# An antibody Fv against a Chrysiogenaceae DNA polymerase beta domain

A histidine at the end of a helix, followed by a loop leucine and glutamate, marks this site on the DNA polymerase beta domain protein region from Chrysiogenaceae. All structures and outcomes here are computed predictions, untested by experiment.

Target: MLHEALKQTNLTAEETRALEKALKQVKTKFAKVVTNAVIYGSTIKQSEPVKRKDLNVLVIMNQKDNDVARSLEEVLEQVDKKIKLDLKILSLEEYVAEAHLESSFYRKVTQEGVEIYKNDELLEPVSS

Starting Fv: VH: QVQLKESGPGLVAPSQSLSITCTVSGFSLKSSVIHWVRQPPGKGLEWLGVIYYIPYPVYNSALMSRLSINRDNSKSQVFLKLNSLQTDDTAIYYCARYVMTDDELFSYWGQGTLVTVSA VL: DIQMTQSPASLSASVGETVTITCRASENVDNKLAWYQHKQGKSPQLLVYNAYNLAEGVPSRFSGSGSGTQFSLKINSLQPEDFGSYYCQHYKRLPITFGGGTKLEIK

Predicted structure:
Amino acid sequence: MLHEALKQTNLTAEETRALEKALKQVKTKFAKVVTNAVIYGSTIKQSEPVKRKDLNVLVIMNQKDNDVARSLEEVLEQVDKKIKLDLKILSLEEYVAEAHLESSFYRKVTQEGVEIYKNDELLEPVSS
Amino acid sequence: QVQLKESGPGLVAPSQSLSITCTVSGFSLKSSVIHWVRQPPGKGLEWLGVIYYIPYPVYNSALMSRLSINRDNSKSQVFLKLNSLQTDDTAIYYCARYVMTDDELFSYWGQGTLVTVSA
Amino acid sequence: DIQMTQSPASLSASVGETVTITCRASENVDNKLAWYQHKQGKSPQLLVYNAYNLAEGVPSRFSGSGSGTQFSLKINSLQPEDFGSYYCQHYKRLPITFGGGTKLEIK
Repeated sequence: MLHEALKQTNLTAEETRALEKALKQVKTKFAKVVTNAVIYGSTIKQSEPVKRKDLNVLVIMNQKDNDVARSLEEVLEQVDKKIKLDLKILSLEEYVAEAHLESSFYRKVTQEGVEIYKNDELLEPVSS
Repeated sequence: QVQLKESGPGLVAPSQSLSITCTVSGFSLKSSVIHWVRQPPGKGLEWLGVIYYIPYPVYNSALMSRLSINRDNSKSQVFLKLNSLQTDDTAIYYCARYVMTDDELFSYWGQGTLVTVSA
Repeated sequence: DIQMTQSPASLSASVGETVTITCRASENVDNKLAWYQHKQGKSPQLLVYNAYNLAEGVPSRFSGSGSGTQFSLKINSLQPEDFGSYYCQHYKRLPITFGGGTKLEIK
């Protein structure tokens, strides 16, 4: 999934390795929590390589939990010393609140972004 | 120009399934959110569900056991499937896109397609 | 779910009259309320969003008001093309539910 998704991007080998380390942590420590992860940013799909300060990553959790969100930040932002991951962490409920009328954040993430992780086994429909 | 168009089976027997296709043009389906709404004859509008790029679809709770929504971005199509049909599933079915930009709401609707569920 | 109670269910009026349709939400929806016109054989058309903003191309004889749980749509000086059905819809959160509708008929 990761290598196929990254074909759309201009990420460097170092950035790719940082994402590989991050997803390994997600799969080993947060497999019951993280439903989706998306990299985004205005530069990641440009044809020319671009020097970046950090990578923007949306992480979606199945349920709102501030302690788990802090744990995600602590673990994932420390996976690489050179490449900083700038995390945006939302629960499914919070993400849907952004998405249902195509908010500017939703449009930014979907237009700029590439999905790098999905766990269908955790996904539950948001119902009324 | 933004356009949505529904295409459905017309007449379907009870206990079978219906499938309706919403074909879109003038915008990228990948970045869009498509809602489904129906109107039974002589009754009001009923919201059925919504599909995003990410995450999974959200359904009207009364119908969620029978309803699925899927999409194919490469074909610019969204699909509605409703199983175990009954006669009260007869309705005009619409796909719609709602966009809030700079505190202004834009509402785009397909023309609708009538599905009749009858023996 | 947020329930939308719309009244009246039907209304008869003459060309040139002014009518008011009301919509009540079961809980606060702030100003996240839209009004639609739905004529037979056509798709619903947005008239008002954010409770009182007219959508593009909508005649100024339409106006919306209210906030929170109580909302109204007013149509001044009815024209022949205004007859049809009207719906309120909240969009505060999912599901984005509709009122039961008001059928506006010529007297």

Numbering is sequential along each chain, not an antibody scheme. Binder residues are labelled heavy or light, and the rest are the target's. Each design modifies the template, the best design so far.

Initially, heavy CDR2 covers the helix bearing Leu92, Tyr95 and Val96. Light CDR3 meets His100 and Leu101, while heavy CDR1 and CDR3 hold Glu102.

## Heavy p.Ser31Arg + light p.Tyr91Glu + light p.Leu94Ser

This design comes out level with the template. In CDR1, heavy Arg31 packs against Thr110 and bonds to its backbone, but brings positive charge near Lys45. In CDR3, light Glu91 preserves the tyrosine's contacts, while light Ser94 largely lets go of Val96 and His100. Gains and losses may cancel, and the template stays.

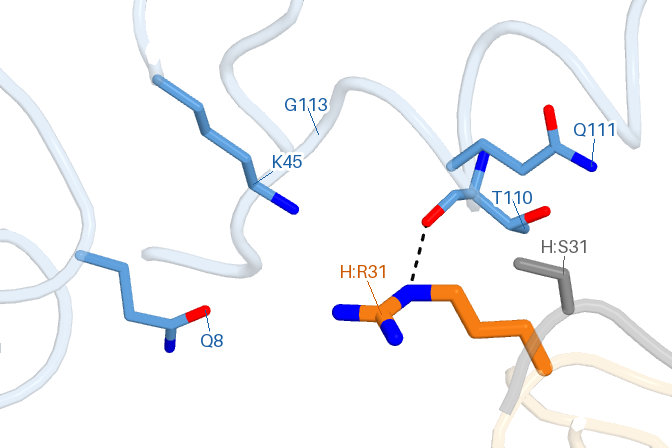
Heavy p.Ser31Arg near Lys45 and Thr110, with the old side chain gray, the new orange and target residues blue. Each close-up shows one of several predicted models, with close polar atoms joined by dashes; a bond that most other predictions lack is treated as absent in the text.

## Heavy p.Pro55Leu + heavy p.Leu105Asp

The pair is predicted to bind much worse. Heavy Pro55 had rested on Leu92 and Tyr95, and heavy Leu105 in CDR3 had grazed Leu101. The variant cannot be placed reliably, so lost loop rigidity or a poorly accommodated charge is only a guess.

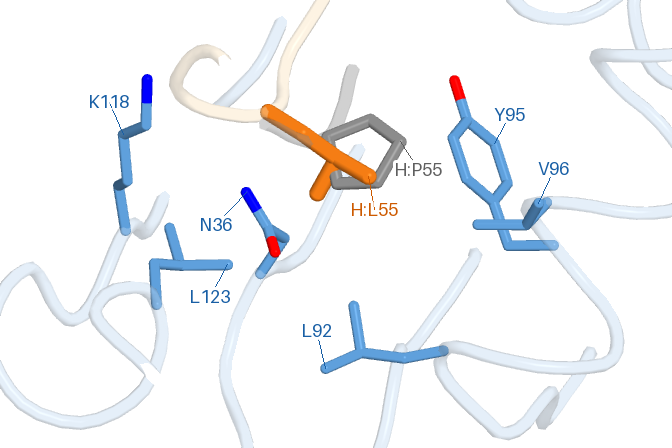
Heavy p.Pro55Leu beside Leu92, Tyr95 and Val96.

## Heavy p.Tyr56Lys + heavy p.Arg97His

This combination falls far behind in the prediction. In the template, heavy Tyr56 lies along Leu92 and Leu123 through Val126, and heavy Arg97 in CDR3 forms a salt bridge with Glu102. No dependable pose emerges, but a shorter, mostly neutral histidine would probably lose that bridge.

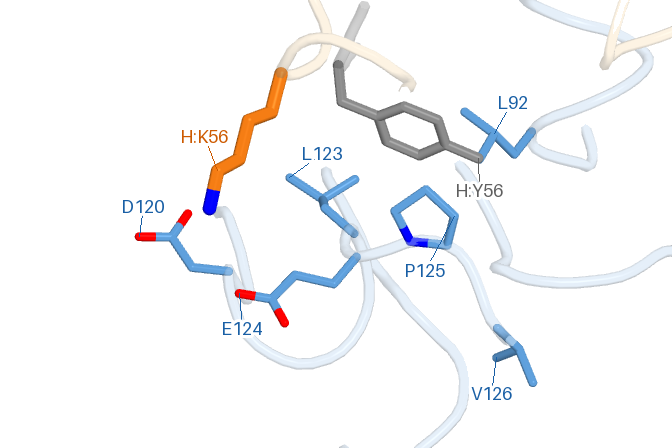
Heavy p.Tyr56Lys with Leu92, Leu123 and Val126.

## Heavy p.Arg97Trp + heavy p.Tyr98Met

Predicted binding is much worse with these CDR3 replacements. They remove the charge paired with Glu102 and the ring lying against Leu101. The new arrangement is uncertain, though losing the arginine is a shared suspect with the previous design.

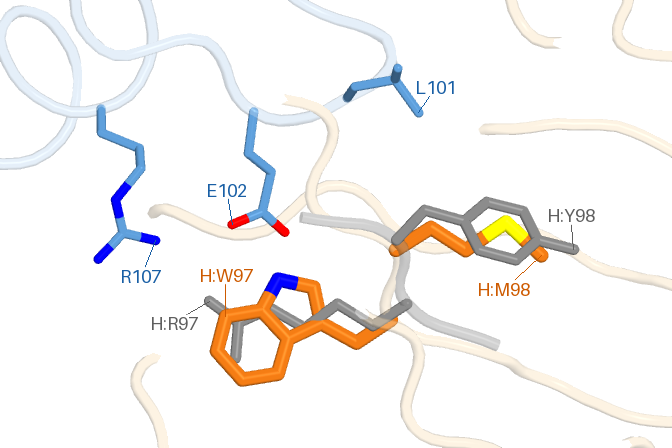
Heavy p.Arg97Trp + heavy p.Tyr98Met laid onto the template's pose, near Leu101, Glu102 and Arg107.

## Heavy p.Tyr52Met + heavy p.Thr101Glu

This design is predicted to bind better and becomes the template. In CDR2, heavy Met52 lies against Tyr95, Val96 and Ala99, where the tyrosine covered Val96, Ala99 and His100. Heavy Glu101 just reaches Arg107 from a CDR3 position that had no steady contact. A flexible nonpolar chain and a complementary charge could each help.

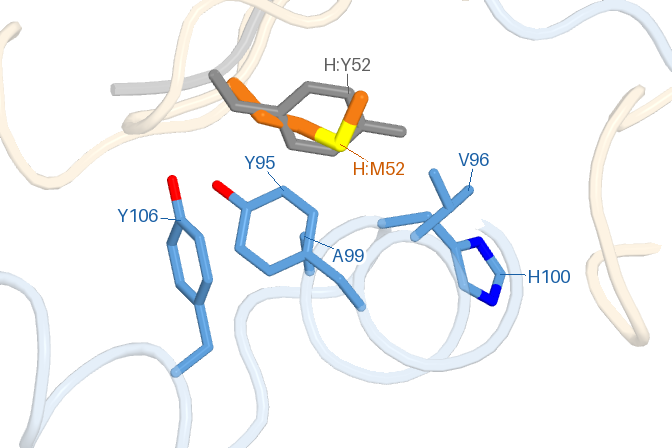
Heavy p.Tyr52Met among Tyr95, Val96, Ala99 and His100.

## Heavy p.Lys30Thr + heavy p.Ser32Pro + heavy p.Tyr53Ala

The trio comes out ahead in the prediction and is carried forward. Heavy Thr30 removes a positive charge near Lys45, and heavy Pro32, hardly in contact, may stiffen CDR1. Heavy Ala53 gives up the tyrosine's packing against Val38, Tyr106 and Thr110 but retains its backbone hydrogen bond to Tyr106. The ring seems dispensable, though credit cannot be assigned individually.

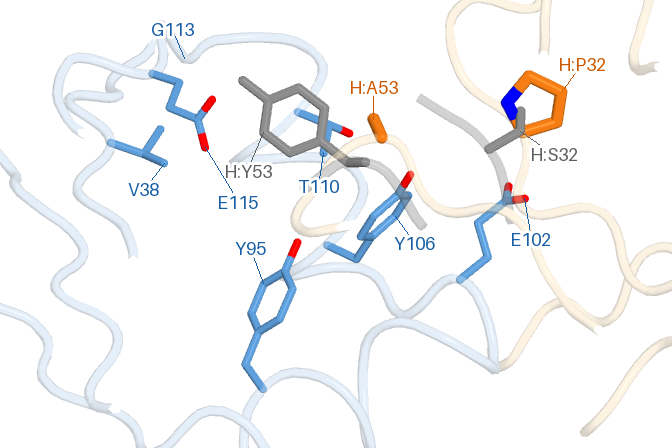
Heavy p.Tyr53Ala + heavy p.Ser32Pro with Val38, Glu102, Tyr106 and Thr110.

## Heavy p.Val33Thr + heavy p.Ala53Leu + light p.Tyr91His

Together these are predicted to bind worse. Heavy Thr33 in CDR1 adds hydrogen bonds to Tyr106 and the Ala99 backbone, and heavy Leu53 reaches Thr110. However, the valine's packing against Tyr106 disappears, and light His91 lacks the backbone bond to His100. The new bonds may not repay the cost of burying a hydroxyl.

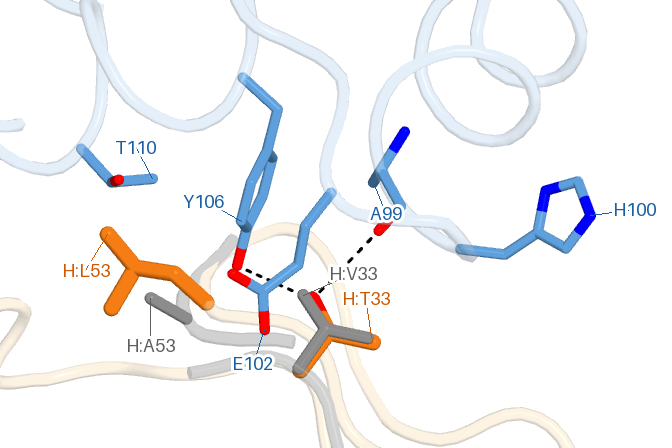
Heavy p.Val33Thr + heavy p.Ala53Leu near Ala99, Tyr106 and Thr110.

## Heavy p.Pro32Ile + heavy p.Pro55Gly + light p.Tyr91Glu

The prediction puts this design far behind. Heavy Gly55 abandons the proline's contacts with Leu92, Tyr95 and Val96, light Glu91 only brushes His100, and heavy Ile32 stays peripheral. Heavy Ala53 also loses its bond to Tyr106. Since the glutamate was tolerated earlier, loosening the loops by removing prolines is the likelier cause.

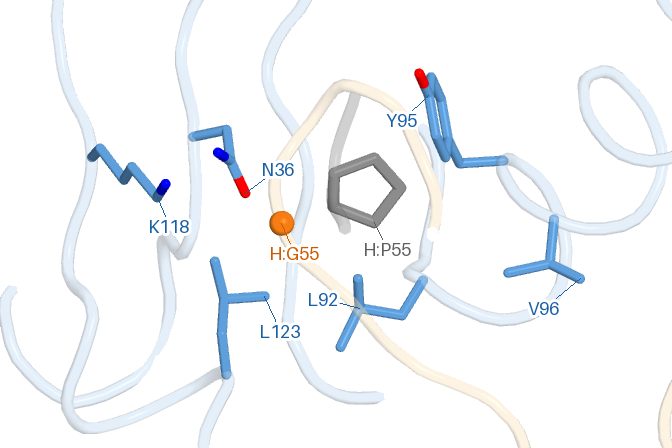
Heavy p.Pro55Gly opposite Leu92, Tyr95, Val96 and Lys118.

## Heavy p.Thr30Phe + light p.Tyr91Leu

Predicted binding is essentially unchanged, and neither replacement is kept. Heavy Phe30 spreads over Arg107, Thr110 and Gln111, where threonine merely grazed Gln111, without evident benefit. Light Leu91 reproduces the tyrosine's backbone bond to His100 and packing against Leu101, neither of which needs a ring.

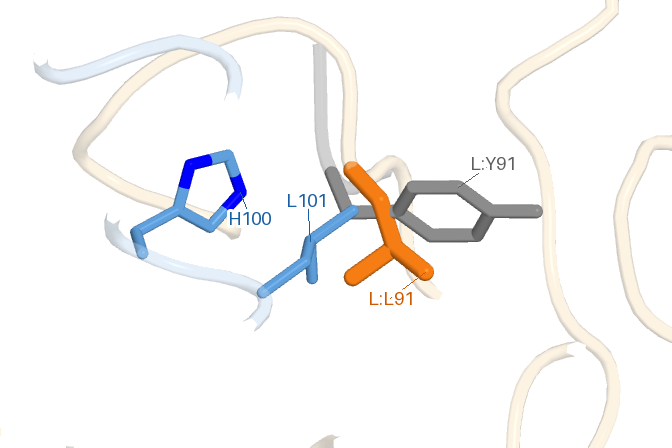
Light p.Tyr91Leu beside His100 and Leu101.

## Heavy p.Arg97Lys + heavy p.Tyr98Ile + light p.Tyr91Asn

This set comes out behind in the prediction. Heavy Lys97 still pairs with Glu102, heavy Ile98 remains marginal, and light Asn91 keeps both of the tyrosine's interactions. The contacts do not explain the loss.

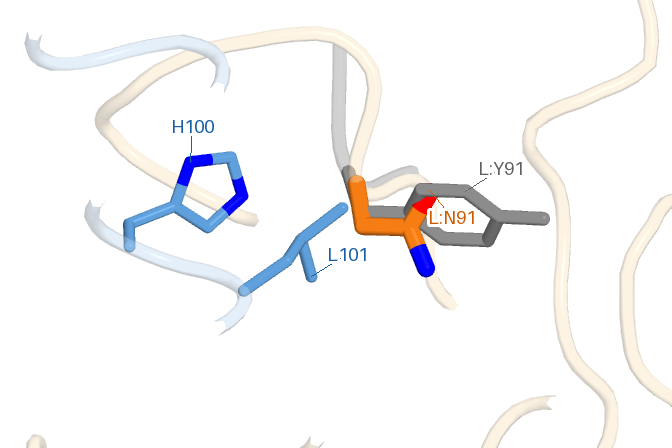
Light p.Tyr91Asn with His100 and Leu101.

## Heavy p.Val99His + light p.Ile96Tyr

This design is predicted to bind much worse. Both CDR3 positions had made only glancing contact. Now heavy His99 bonds to the His100 backbone and light Tyr96 packs against His100, but the pose shifts. Heavy Val33 releases Glu102 and heavy His35 loses its bond to the His100 backbone, suggesting that the added bulk displaces established anchors.

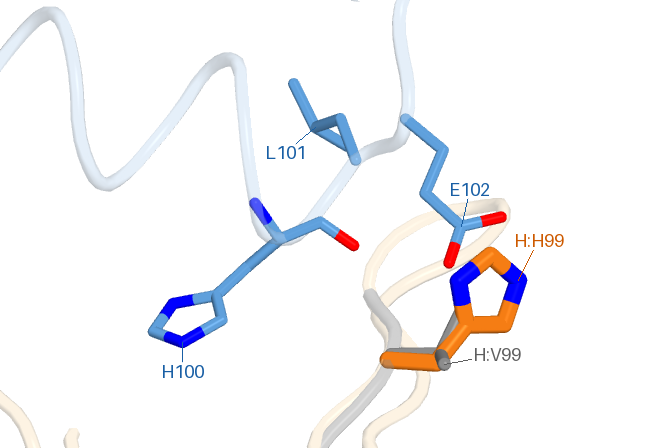
Heavy p.Val99His near His100, Leu101 and Glu102, with the old binder laid onto the new pose.

## Heavy p.Tyr56Asn + light p.Arg93Lys

These replacements finish far behind in the prediction. Heavy Asn56 keeps Leu123 and adds hydrogen bonds to Lys118 and Asp120, while light Lys93 in CDR3 loses a faint contact with His100. Heavy Val33 and heavy Met52 also stop packing against His100, so gains at the edge may cost fit at the centre.

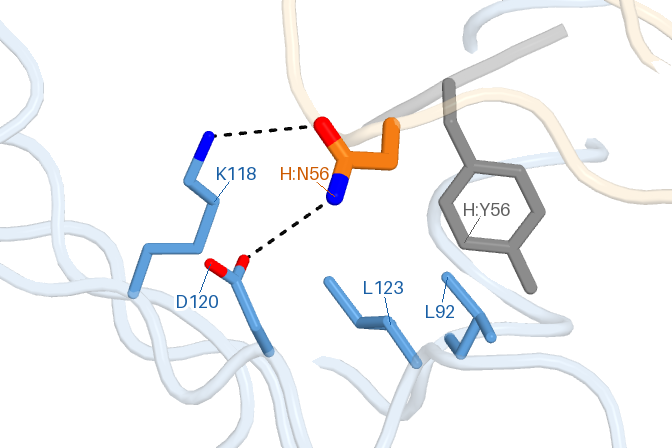
Heavy p.Tyr56Asn with Lys118, Asp120 and Leu123.

## Heavy p.Tyr56Lys + light p.Ile96Trp

The pair is predicted to bind better and enters the template. Where isoleucine scarcely reached His100, light Trp96 hydrogen-bonds to it and packs against both His100 and Leu101. Heavy Lys56 maintains the Leu123 contact. The indole, offering a broad face and a donor, is the plausible contributor, although it is not tested alone. The result also points to heavy p.Arg97His as the trouble in the earlier design with this lysine.

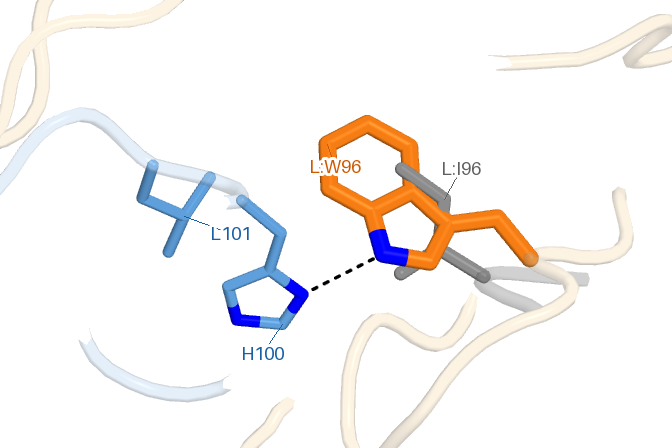
Light p.Ile96Trp beside His100 and Leu101.

## Heavy p.Leu105Val + light p.Leu94Val

Shortening both leucines makes predicted binding much worse. Heavy Val105 still meets Leu101, but light Val94 loses His100, the backbone bond with Ser128 and most contact with Val96. Serine was tolerated there in the starting Fv, so size alone is an unlikely explanation. Valine's branching, the changed template or the heavy replacement may matter.

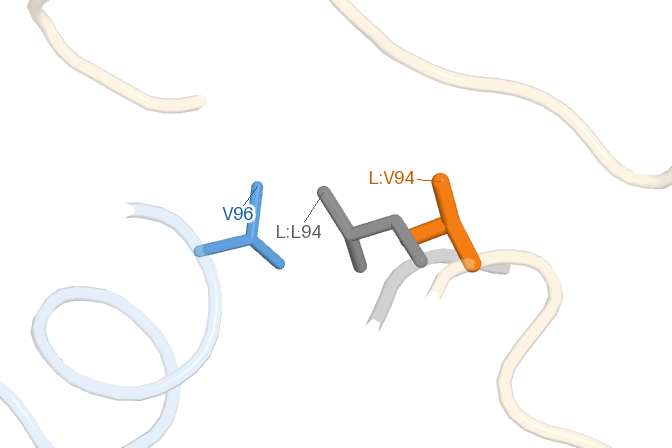
Light p.Leu94Val near Val96, with the old binder laid onto the new pose.

## Heavy p.Ser28Gly + light p.Leu94Phe

The prediction is about even, leaving the template in place. Heavy Gly28 in CDR1 skims Gln111 as serine did. Light Phe94 lacks the Ser128 bond but still covers Val96 and His100, which apparently suffices.

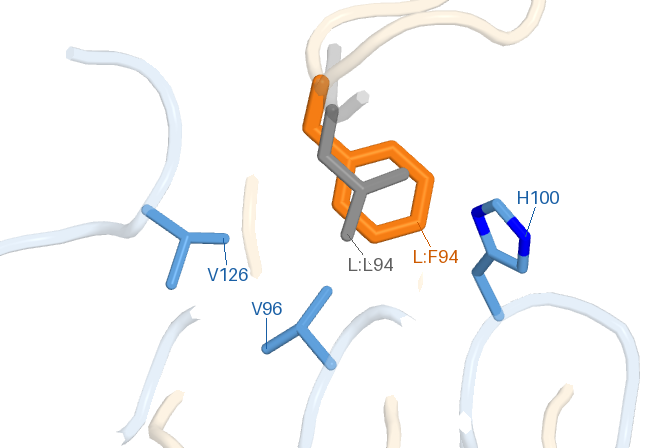
Light p.Leu94Phe with Val96, His100 and Val126.

## The resulting Fv and what the target wants

The best design carries heavy p.Lys30Thr + heavy p.Ser32Pro + heavy p.Tyr52Met + heavy p.Tyr53Ala + heavy p.Tyr56Lys + heavy p.Thr101Glu + light p.Ile96Trp. It is predicted to bind far better than the start, with a confidently modelled interface.

Final Fv: VH: QVQLKESGPGLVAPSQSLSITCTVSGFSLTSPVIHWVRQPPGKGLEWLGVIMAIPKPVYNSALMSRLSINRDNSKSQVFLKLNSLQTDDTAIYYCARYVMEDDELFSYWGQGTLVTVSA VL: DIQMTQSPASLSASVGETVTITCRASENVDNKLAWYQHKQGKSPQLLVYNAYNLAEGVPSRFSGSGSGTQFSLKINSLQPEDFGSYYCQHYKRLPWTFGGGTKLEIK

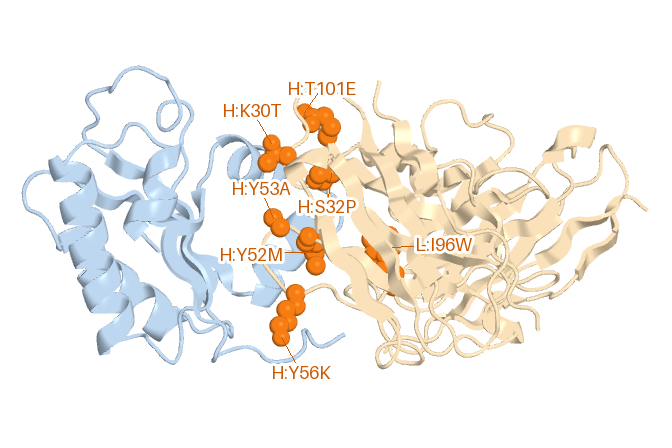
The final complex, with the target pale blue, the binder pale orange and side chains differing from the start as orange spheres.

The predictions favor enclosing His100 and Leu101 with largely nonpolar side chains: tryptophan at light 96, leucine or phenylalanine at light 94, valine at heavy 33, methionine at heavy 52 and leucine at heavy 105. Heavy Ile54 and heavy Pro55 cover the adjoining helix. Charge is best matched by heavy Arg97 facing Glu102 and heavy Glu101 forming a salt bridge with Arg107, with a neutral residue at heavy 30.

They also favor preserving the backbone-mediated bonds of heavy Val33 to Glu102, heavy His35 to His100, heavy Ala53 to Tyr106 and heavy Met100 to Leu101. They disfavor designs that replace heavy Pro55 or heavy Arg97, crowd heavy 99, or gain peripheral hydrogen bonds while loosening the hold on His100. Because the replacements come in combinations, each preference for a single position remains an inference.